# A minibinder against calpastatin

## The starting design and how it sits

The target is calpastatin, possibly a single domain of it, and the binder is a 74-residue minibinder.

Target sequence: MSDRHDLQRFVSAQETVWQQVIAELRSGHKRTHWMWFVFPQLQGLGHSAMARRYAISGLDEATAYLEHELLGSRLKTCCEIVNSLEGASVAQVFGHPDDLKFHSSMTLFAHVAGEQSPYQAALIKYFNGQEDAQTLRLLKQ

Starting binder sequence: MLSEEEKREKIKEATKEYVEDLIRAVIEFKTRMSAVENGGETPFSSEIVEDMFIESLKDARIKFIYEIKQVLEQ

The predicted pose of the binder on its target:
């Protein structure tokens, strides 16, 4: 059966690093380079080859991502770990500019999953409930 | 307000972190490229591994410049 959005690109990329991602998030300090395919953001925000390859094309793909049995559960797990951290800002957890990528990613997935989602909880905890303006602008196109 | 001595210490820490980020990026590149070239298990083409390396270097530079600007504005 066809993977219309090529979500396999995320499954494949995560397979080699998943345990490292979890360990780094639980420690409260991202150390290695996996942001693009663990906390994906909407197309149009990044212009590098990596940003384009792992960009989410729109709400249909974001919905498919959350409905994907593996990817949806993994994103929820990662977000819940980040939401469980105490005494750290997202700048301390992710560093600049990955903290901005986290903000945009949580904005996108909160838009799909709704107010009672862990993605909305991340926006409340780390961003004073504010959504990423660039993501909202792109969603309105 | 930071003293000049405090600023110097923060600059030293940011520089150390930058060097560590660069070293980590090179080690990741070597490991990933070795997997591509020597038939290891990898989902990435050599082109993707090169793109990851380039992004990692750009991100390290962006973070370093950001941290230095924060110190100098104190």
């Amino acid at each position: 059966m066809s993977d219309r959005h090529d979500l396999q690109r995320f499954v494949s990329a995560q397979e080699t690093v998943w345990q490292q991602v979890i360990a780094e998030l639980r420690s409260g300090h991202k150390r290695t380079h996996w942001m693009w395919f663990v906390f994906p953001q909407l197309q149009g925000l990044g212009h590098s080859a990596m940003a384009r390859r792992y960009a989410i094309s729109g709400l249909d793909e974001a919905t498919a991502y959350l409905e994907h049995e593996l990817l949806g559960s993994r994103l929820k797990t990662c977000c819940e770990i980040v939401n469980s951290l105490e005494g750290a800002s997202v700048a301390q957890v992710f560093g600049h500019p990955d903290d901005l990528k986290f903000h945009s990613s949580m904005t996108l997935f909160a838009h799909v999953a709704g107010e009672q989602s862990p993605y909305q909880a991340a926006l409340i905890k780390y961003f004073n409930g504010q959504e990423d303006a660039q993501t909202l602008r792109l969603l309105k196109q | 307000m930071l003293s000049e001595e405090e600023k110097r210490e923060k600059i030293k820490e940011a520089t150390k972190e930058y060097v560590e980020d660069l070293i980590r990026a090179v080690i990741e590149f070597k490991t990933r490229m070795s997997a591509v070239e020597n038939g290891g298990e990898t989902p990435f083409s050599s082109e993707i591994v090169e793109d990851m390396f380039i992004e990692s270097l750009k991100d390290a530079r962006i973070k370093f410049i950001y941290e230095i600007k924060q110190v100098l504005e104190q």

Structures and effects on binding all come from a model's predictions, and none is measured.

The binder meets the target with two helices and the loop between them. On helix 1, E28 lies against target T32 and H33 and hydrogen bonds to the histidine, while R24 sits near the like-charged target R31. From the loop, P43 rests on target S12 and T16, and F44 on target A13 and F37.

Helix 2 supplies the longest stretch of interface. Its I48, D51 and M52 cover a patch formed by target W36, F37, A49, M50 and R53. Binder E55 hydrogen bonds to target W36 and S48, and binder S56 to target H33. Further along, binder D59 forms a salt bridge with target K101 close to target D98, and binder I62 and Y66 lean on target P97 and H96, respectively.

Each candidate adds one mutation to the current lead and is compared with it. The starting design is the first lead.

## Helix 1 and the loop region

The first candidate, R32H, is predicted to diminish binding sharply. Binder R32, on helix 1, only grazes target H33, yet with the shorter, mostly uncharged histidine the model cannot place the binder reliably. So light a contact does not explain so large a loss. The arginine stays.

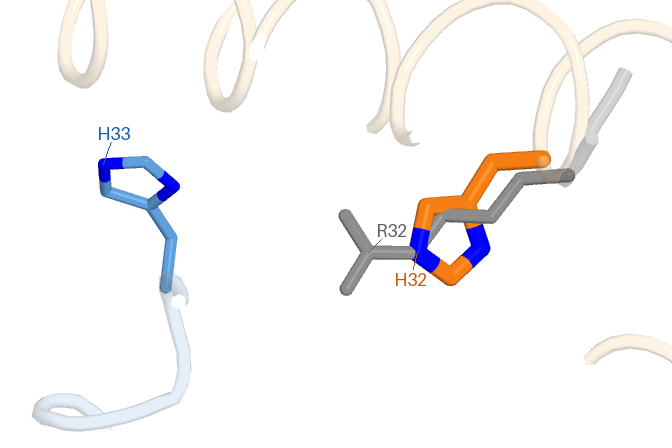
R32H beside target H33, with the old side chain in gray, the new one in orange and the target in blue. The close-ups each come from a single predicted structure, whose polar contacts are dashed; only those that persist from model to model count as bonds in the text.

I48W, on helix 2, is predicted to be neutral. The isoleucine lies against target R53, and tryptophan keeps that contact, reaches target M50 and hydrogen bonds to target Y54. Binder F44 also picks up target T16. However, binder E28 loses its contact with target T32 and its hydrogen bond to H33, and binder D51 comes away from target M50. Gains and losses may cancel, and the lead keeps I48.

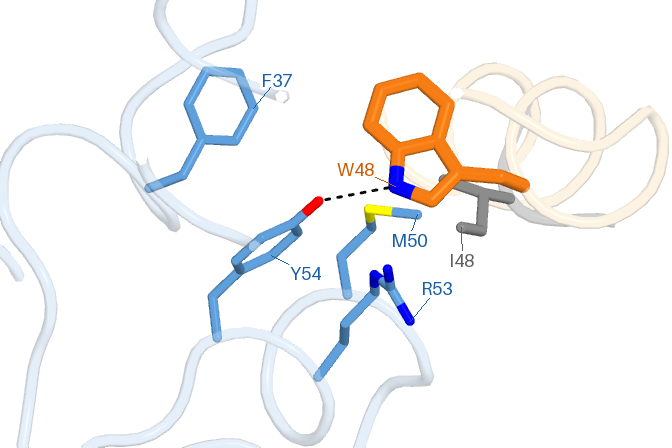
I48W with target F37, M50, R53 and Y54.

With F44W, in the binder's loop, the modelled interaction is essentially unchanged. Tryptophan retains the phenylalanine's contacts with target A13 and F37, extends to T16 and hydrogen bonds to Y54, while binder M52 loses touch with target F37. The site appears to have room for a larger aromatic ring without rewarding it. The mutation is not carried forward.

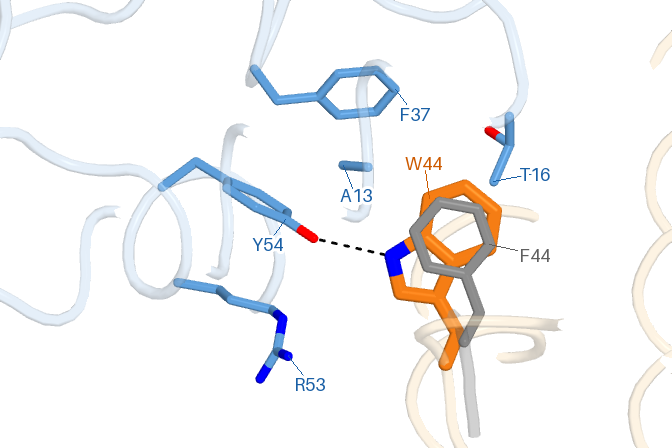
F44W with target A13, T16, F37, R53 and Y54.

R32E is predicted to be strongly deleterious. The arginine's faint contact with target H33 gives way to a complex whose arrangement is uncertain. Histidine and glutamate both give up length and positive charge, so either property could matter, perhaps within the binder itself. The contacts leave the cause open, and R32 is retained.

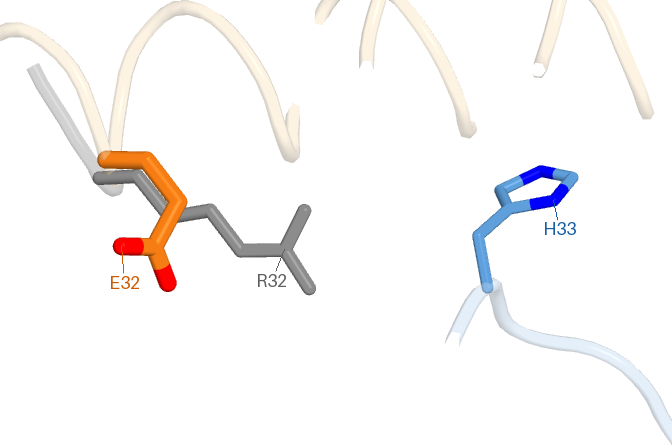
R32E beside target H33.

The modelled interaction gets weaker with F44M. Phenylalanine touches target A13 and F37, whereas methionine reaches only A13. Binder P43 also loses target T16, and binder E55 its hydrogen bond to target W36, although binder R24 gains contact with target R31. Since tryptophan is tolerated, a broad, rigid ring may seat this loop better than a flexible chain does. The lead is unchanged.

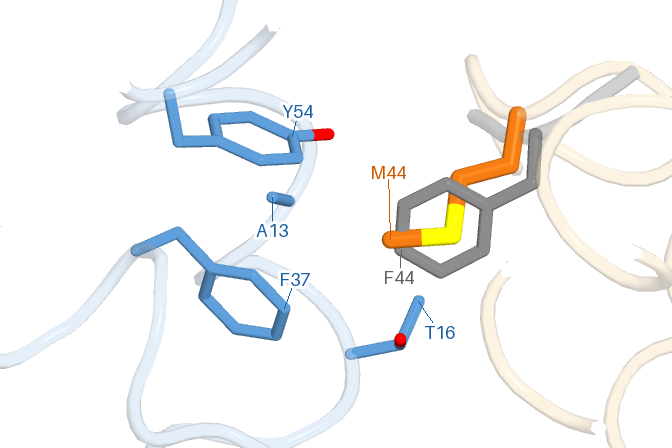
F44M with target A13, T16, F37 and Y54.

## Around target H33

E28D is predicted to diminish binding severely. From helix 1, the glutamate lies along target T32 and H33 and hydrogen bonds to H33, but with aspartate no dependable binding arrangement emerges. The charge is the same and the side chain is one methylene shorter, which suggests that reach matters here. The lead keeps E28.

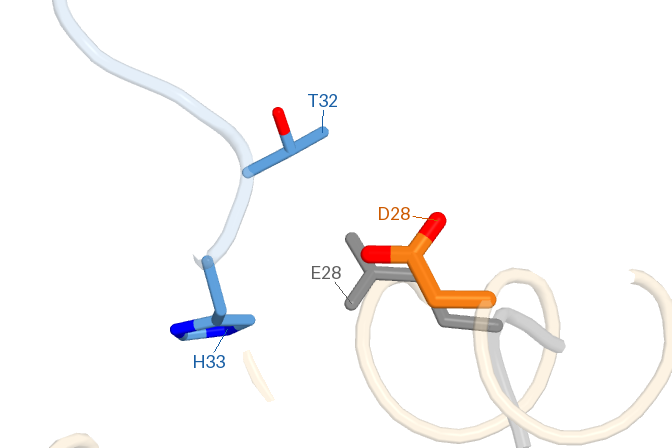
E28D with target T32 and H33.

For E28N, the modelled interaction gets much weaker. Asparagine can form hydrogen bonds, but it is as short as aspartate and has no charge. The model again fails to settle on a placement, consistent with a need for glutamate's length to reach target H33. This candidate is set aside.

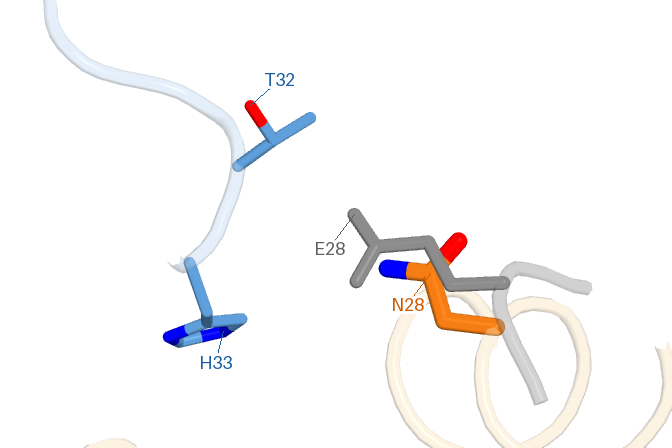
E28N with target T32 and H33.

S56R, on helix 2, is predicted to be deleterious. Arginine touches and hydrogen bonds to target H33 just as serine does, but binder E28 loses its own hydrogen bond to that histidine. The bulky, positive side chain may disturb a site that the two helices share. I48W loses the same bond at no net cost, so this explanation is tentative. S56 stays.

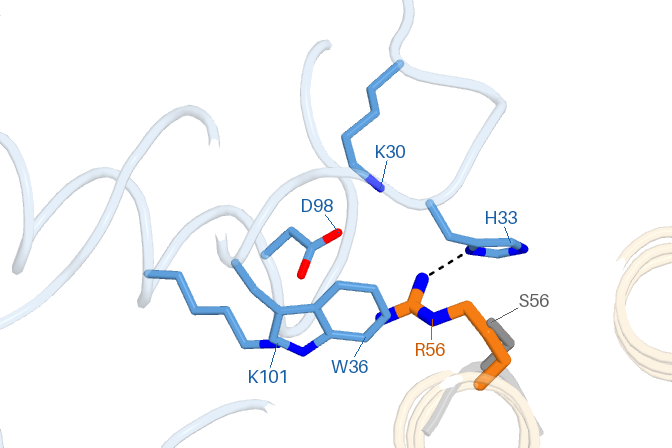
S56R with target K30, H33, W36, D98 and K101.

## Along helix 2

E55D is predicted to boost binding greatly. Glutamate rests on target W36 and hydrogen bonds to W36 and S48. Aspartate preserves all of this and adds contact with target M50. A shorter side chain plausibly lets helix 2 sit more snugly, and it has less flexibility to give up when its carboxylate is held in place. This candidate becomes the current lead.

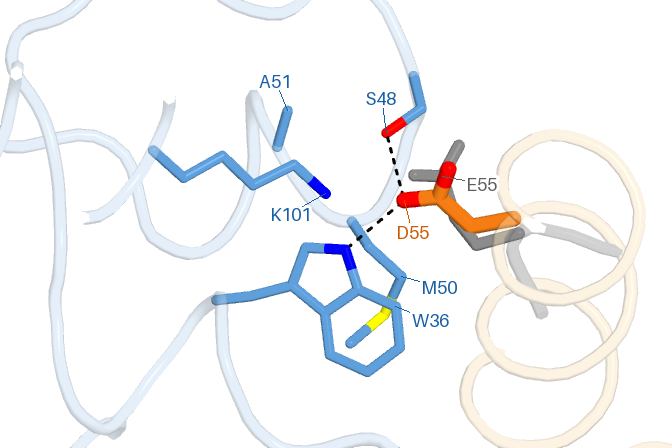
E55D with target W36, S48, M50, A51 and K101.

F64H leaves predicted binding about where it is. Neither the phenylalanine nor the more polar histidine makes lasting contact with the target from this part of helix 2, which probably accounts for the indifference. The lead keeps F64.

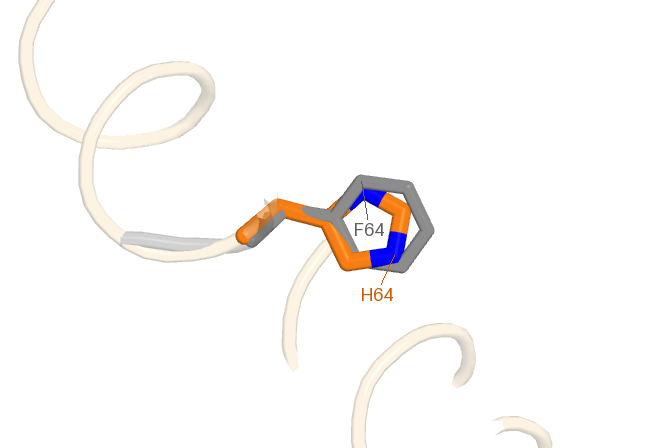
F64H, with no target residue close enough to be drawn.

## The helix 1 and loop contacts

E28D, now made alongside D55, is predicted to diminish binding. In the current lead, E28 touches target T32 and H33 and hydrogen bonds to H33, including its backbone. Aspartate merely brushes H33, and binder M52 loses contact with target W36. The loss is milder than in the starting design, perhaps because D55 helps hold the complex together, and it again points to insufficient reach. E28 remains.

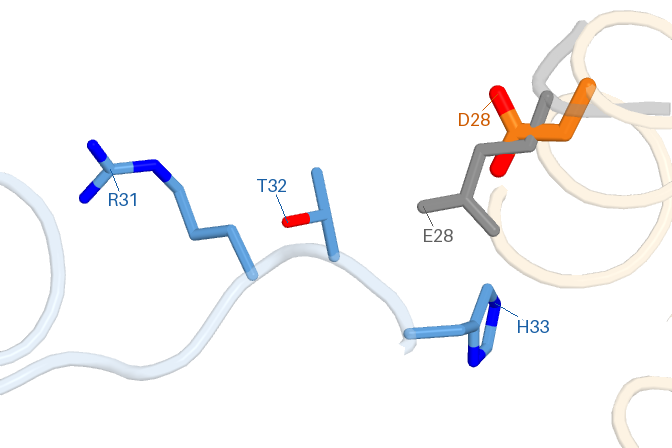
E28D in the D55 lead, with target R31, T32 and H33.

With F44V, the modelled interaction gets weaker. Where phenylalanine lies against target A13 and F37, the small, branched valine only skims S12 and A13. Binder D55 gains a hydrogen bond to the backbone of target M50 but loses the one to W36. Binder M52 also leaves target W36, and binder R32 loses a hydrogen bond that it makes to the backbone of target H33 in the current lead. As with methionine, removing the ring seems to unsettle contacts well beyond the loop, and F44 is kept.

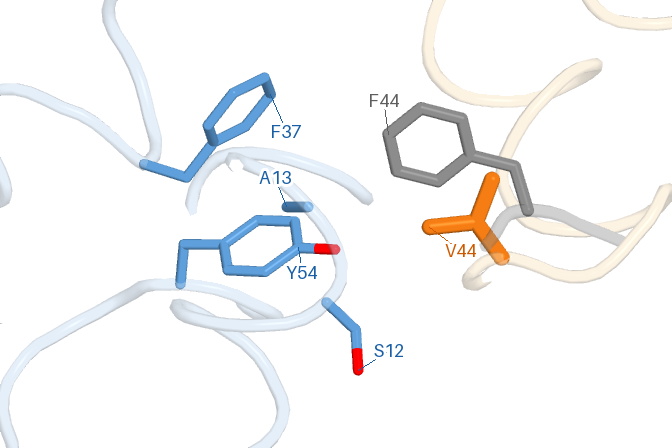
F44V with target S12, A13, F37 and Y54.

## Helix 2, from the W36 site outward

D55N is predicted to be highly deleterious. Aspartate hydrogen bonds to target W36 and S48 and nestles against W36 and M50, while the asparagine version cannot be positioned with any certainty. The two side chains are almost the same size, so the carboxylate is the likely requirement. Both of its oxygens accept hydrogen bonds, whereas the amide replaces one with a donor and removes the charge. D55 stays.

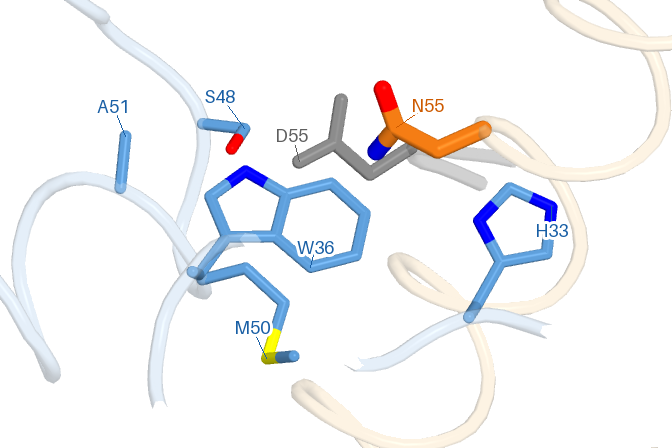
D55N with target H33, W36, S48, M50 and A51.

The modelled interaction gets far weaker with D55T. Aspartate's bonds to target W36 and S48 give way to a complex with no well-defined geometry. Threonine is short and polar, but its hydroxyl is apparently no substitute for an acid. Taken together, the variants at binder position 55 suggest that the carboxylate comes first and the shorter reach refines the fit. The lead is unchanged.

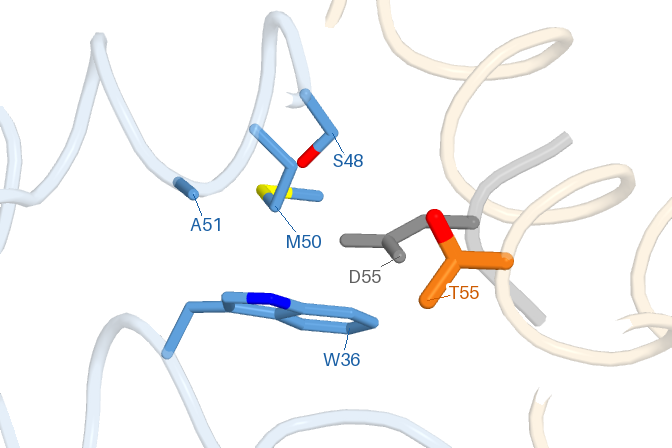
D55T with target W36, S48, M50 and A51.

E73N is predicted to have no appreciable effect on binding. The position is at the far end of helix 2, where neither glutamate nor asparagine engages the target consistently, so the lost charge presumably has no partner there to affect. The mutation is not adopted.

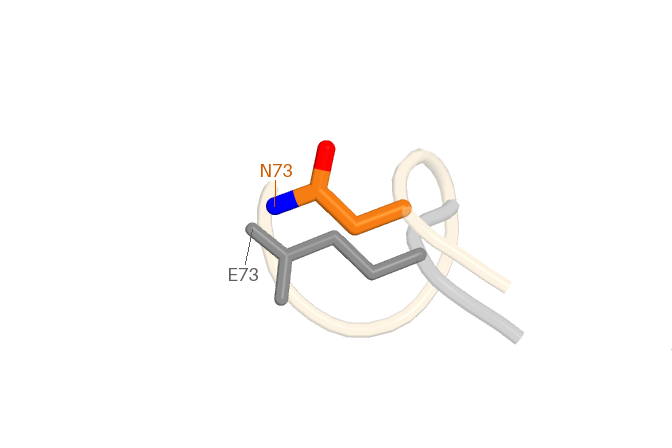
E73N, with no target residue close enough to be drawn.

## The edges of the interface

R24I, on helix 1, is predicted to be beneficial. The arginine makes only glancing contact with target R31, another positive residue, whereas isoleucine settles against target T32 and H33. Binder F44 shifts its contact from target F37 to T16, and binder R32 loses its hydrogen bond to the backbone of target H33. The gain may come from the new nonpolar contact, from relief of charge repulsion, or from both. This candidate becomes the current lead, carrying I24 and D55.

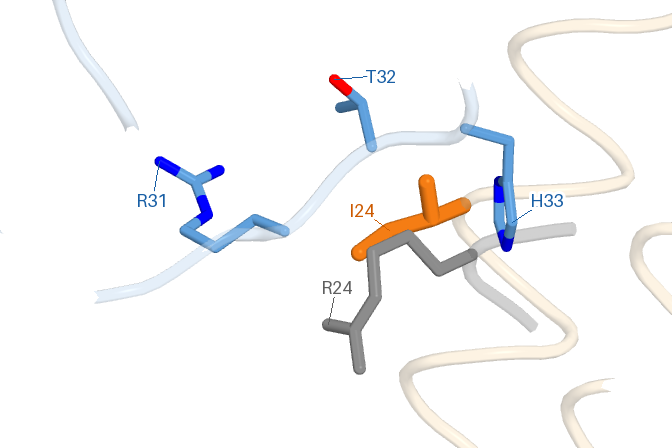
R24I with target R31, T32 and H33.

D59K, on helix 2, is predicted to diminish binding markedly. Aspartate touches target P97 and forms a salt bridge with K101, despite the nearby negative D98. Lysine loses the P97 contact, lies against both D98 and K101, and forms a salt bridge with D98 instead. The new pairing apparently cannot make up for placing a long, positive side chain beside target K101. The lead keeps D59.

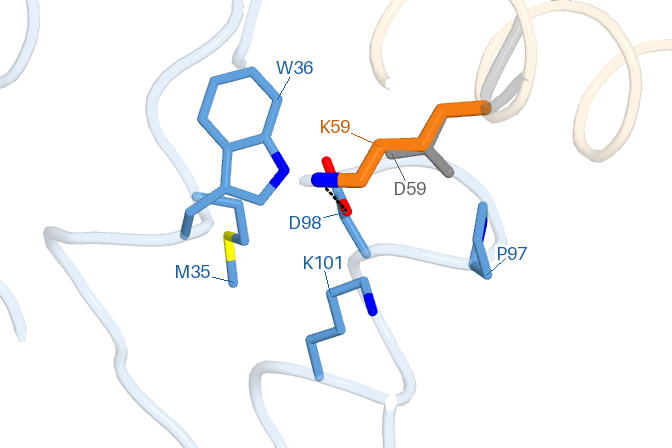
D59K with target M35, W36, P97, D98 and K101.

With D59Q, the modelled interaction holds roughly steady. Glutamine gives up the salt bridge and makes only light contact with target W36, P97, D98 and K101. Losing the attraction to K101 may be offset by losing the repulsion from D98. This suggests that the lysine's penalty comes from what it introduces more than from the missing aspartate. The lead is unchanged.

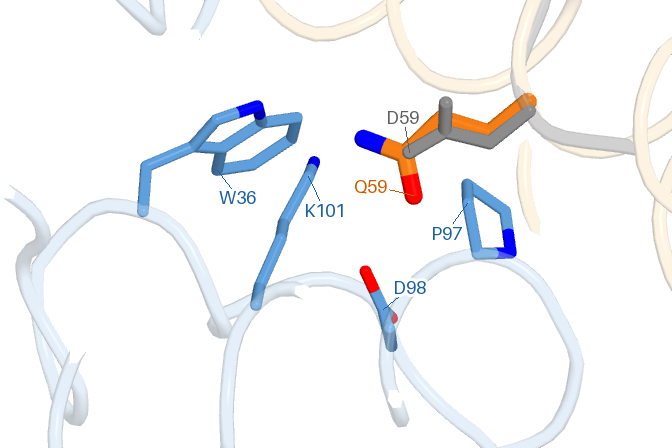
D59Q with target W36, P97, D98 and K101.

## The resulting design

The best design carries E55D and R24I. It is predicted to bind much more strongly than the starting design, and its interface is modelled with confidence.

Final binder sequence: MLSEEEKREKIKEATKEYVEDLIIAVIEFKTRMSAVENGGETPFSSEIVEDMFIDSLKDARIKFIYEIKQVLEQ

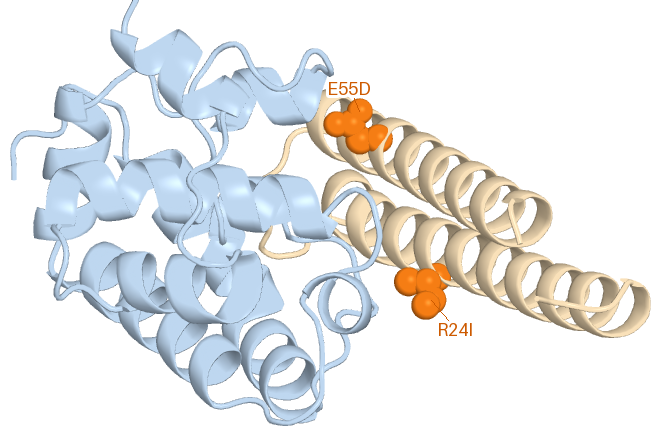
The whole final complex, with the target in pale blue, the binder in pale orange and the side chains changed by R24I and E55D as orange spheres.

## What this target wants from a binder

The predictions favor an acid at binder position 55, preferably aspartate, to hydrogen bond with target W36 and S48 and fit against M50. At target H33, they favor the longer glutamate at binder position 28, with isoleucine at 24 covering T32 and H33 and serine preferred to arginine at 56. The binder's loop does best with a large aromatic residue at 44, either phenylalanine or tryptophan, near target A13 and T16. Binder R32 is worth keeping, although its contacts do not show why.

Binder P43, D51, M52, I62 and Y66 also line the interface but are untested. There is some latitude at binder position 48, which accepts tryptophan, at 59, which accepts glutamine, and at 64 and 73, away from the target. The predictions argue against uncharged substitutes at 55, shorter side chains at 28, non-aromatic replacements at 44, and a positive charge at 59 beside target K101.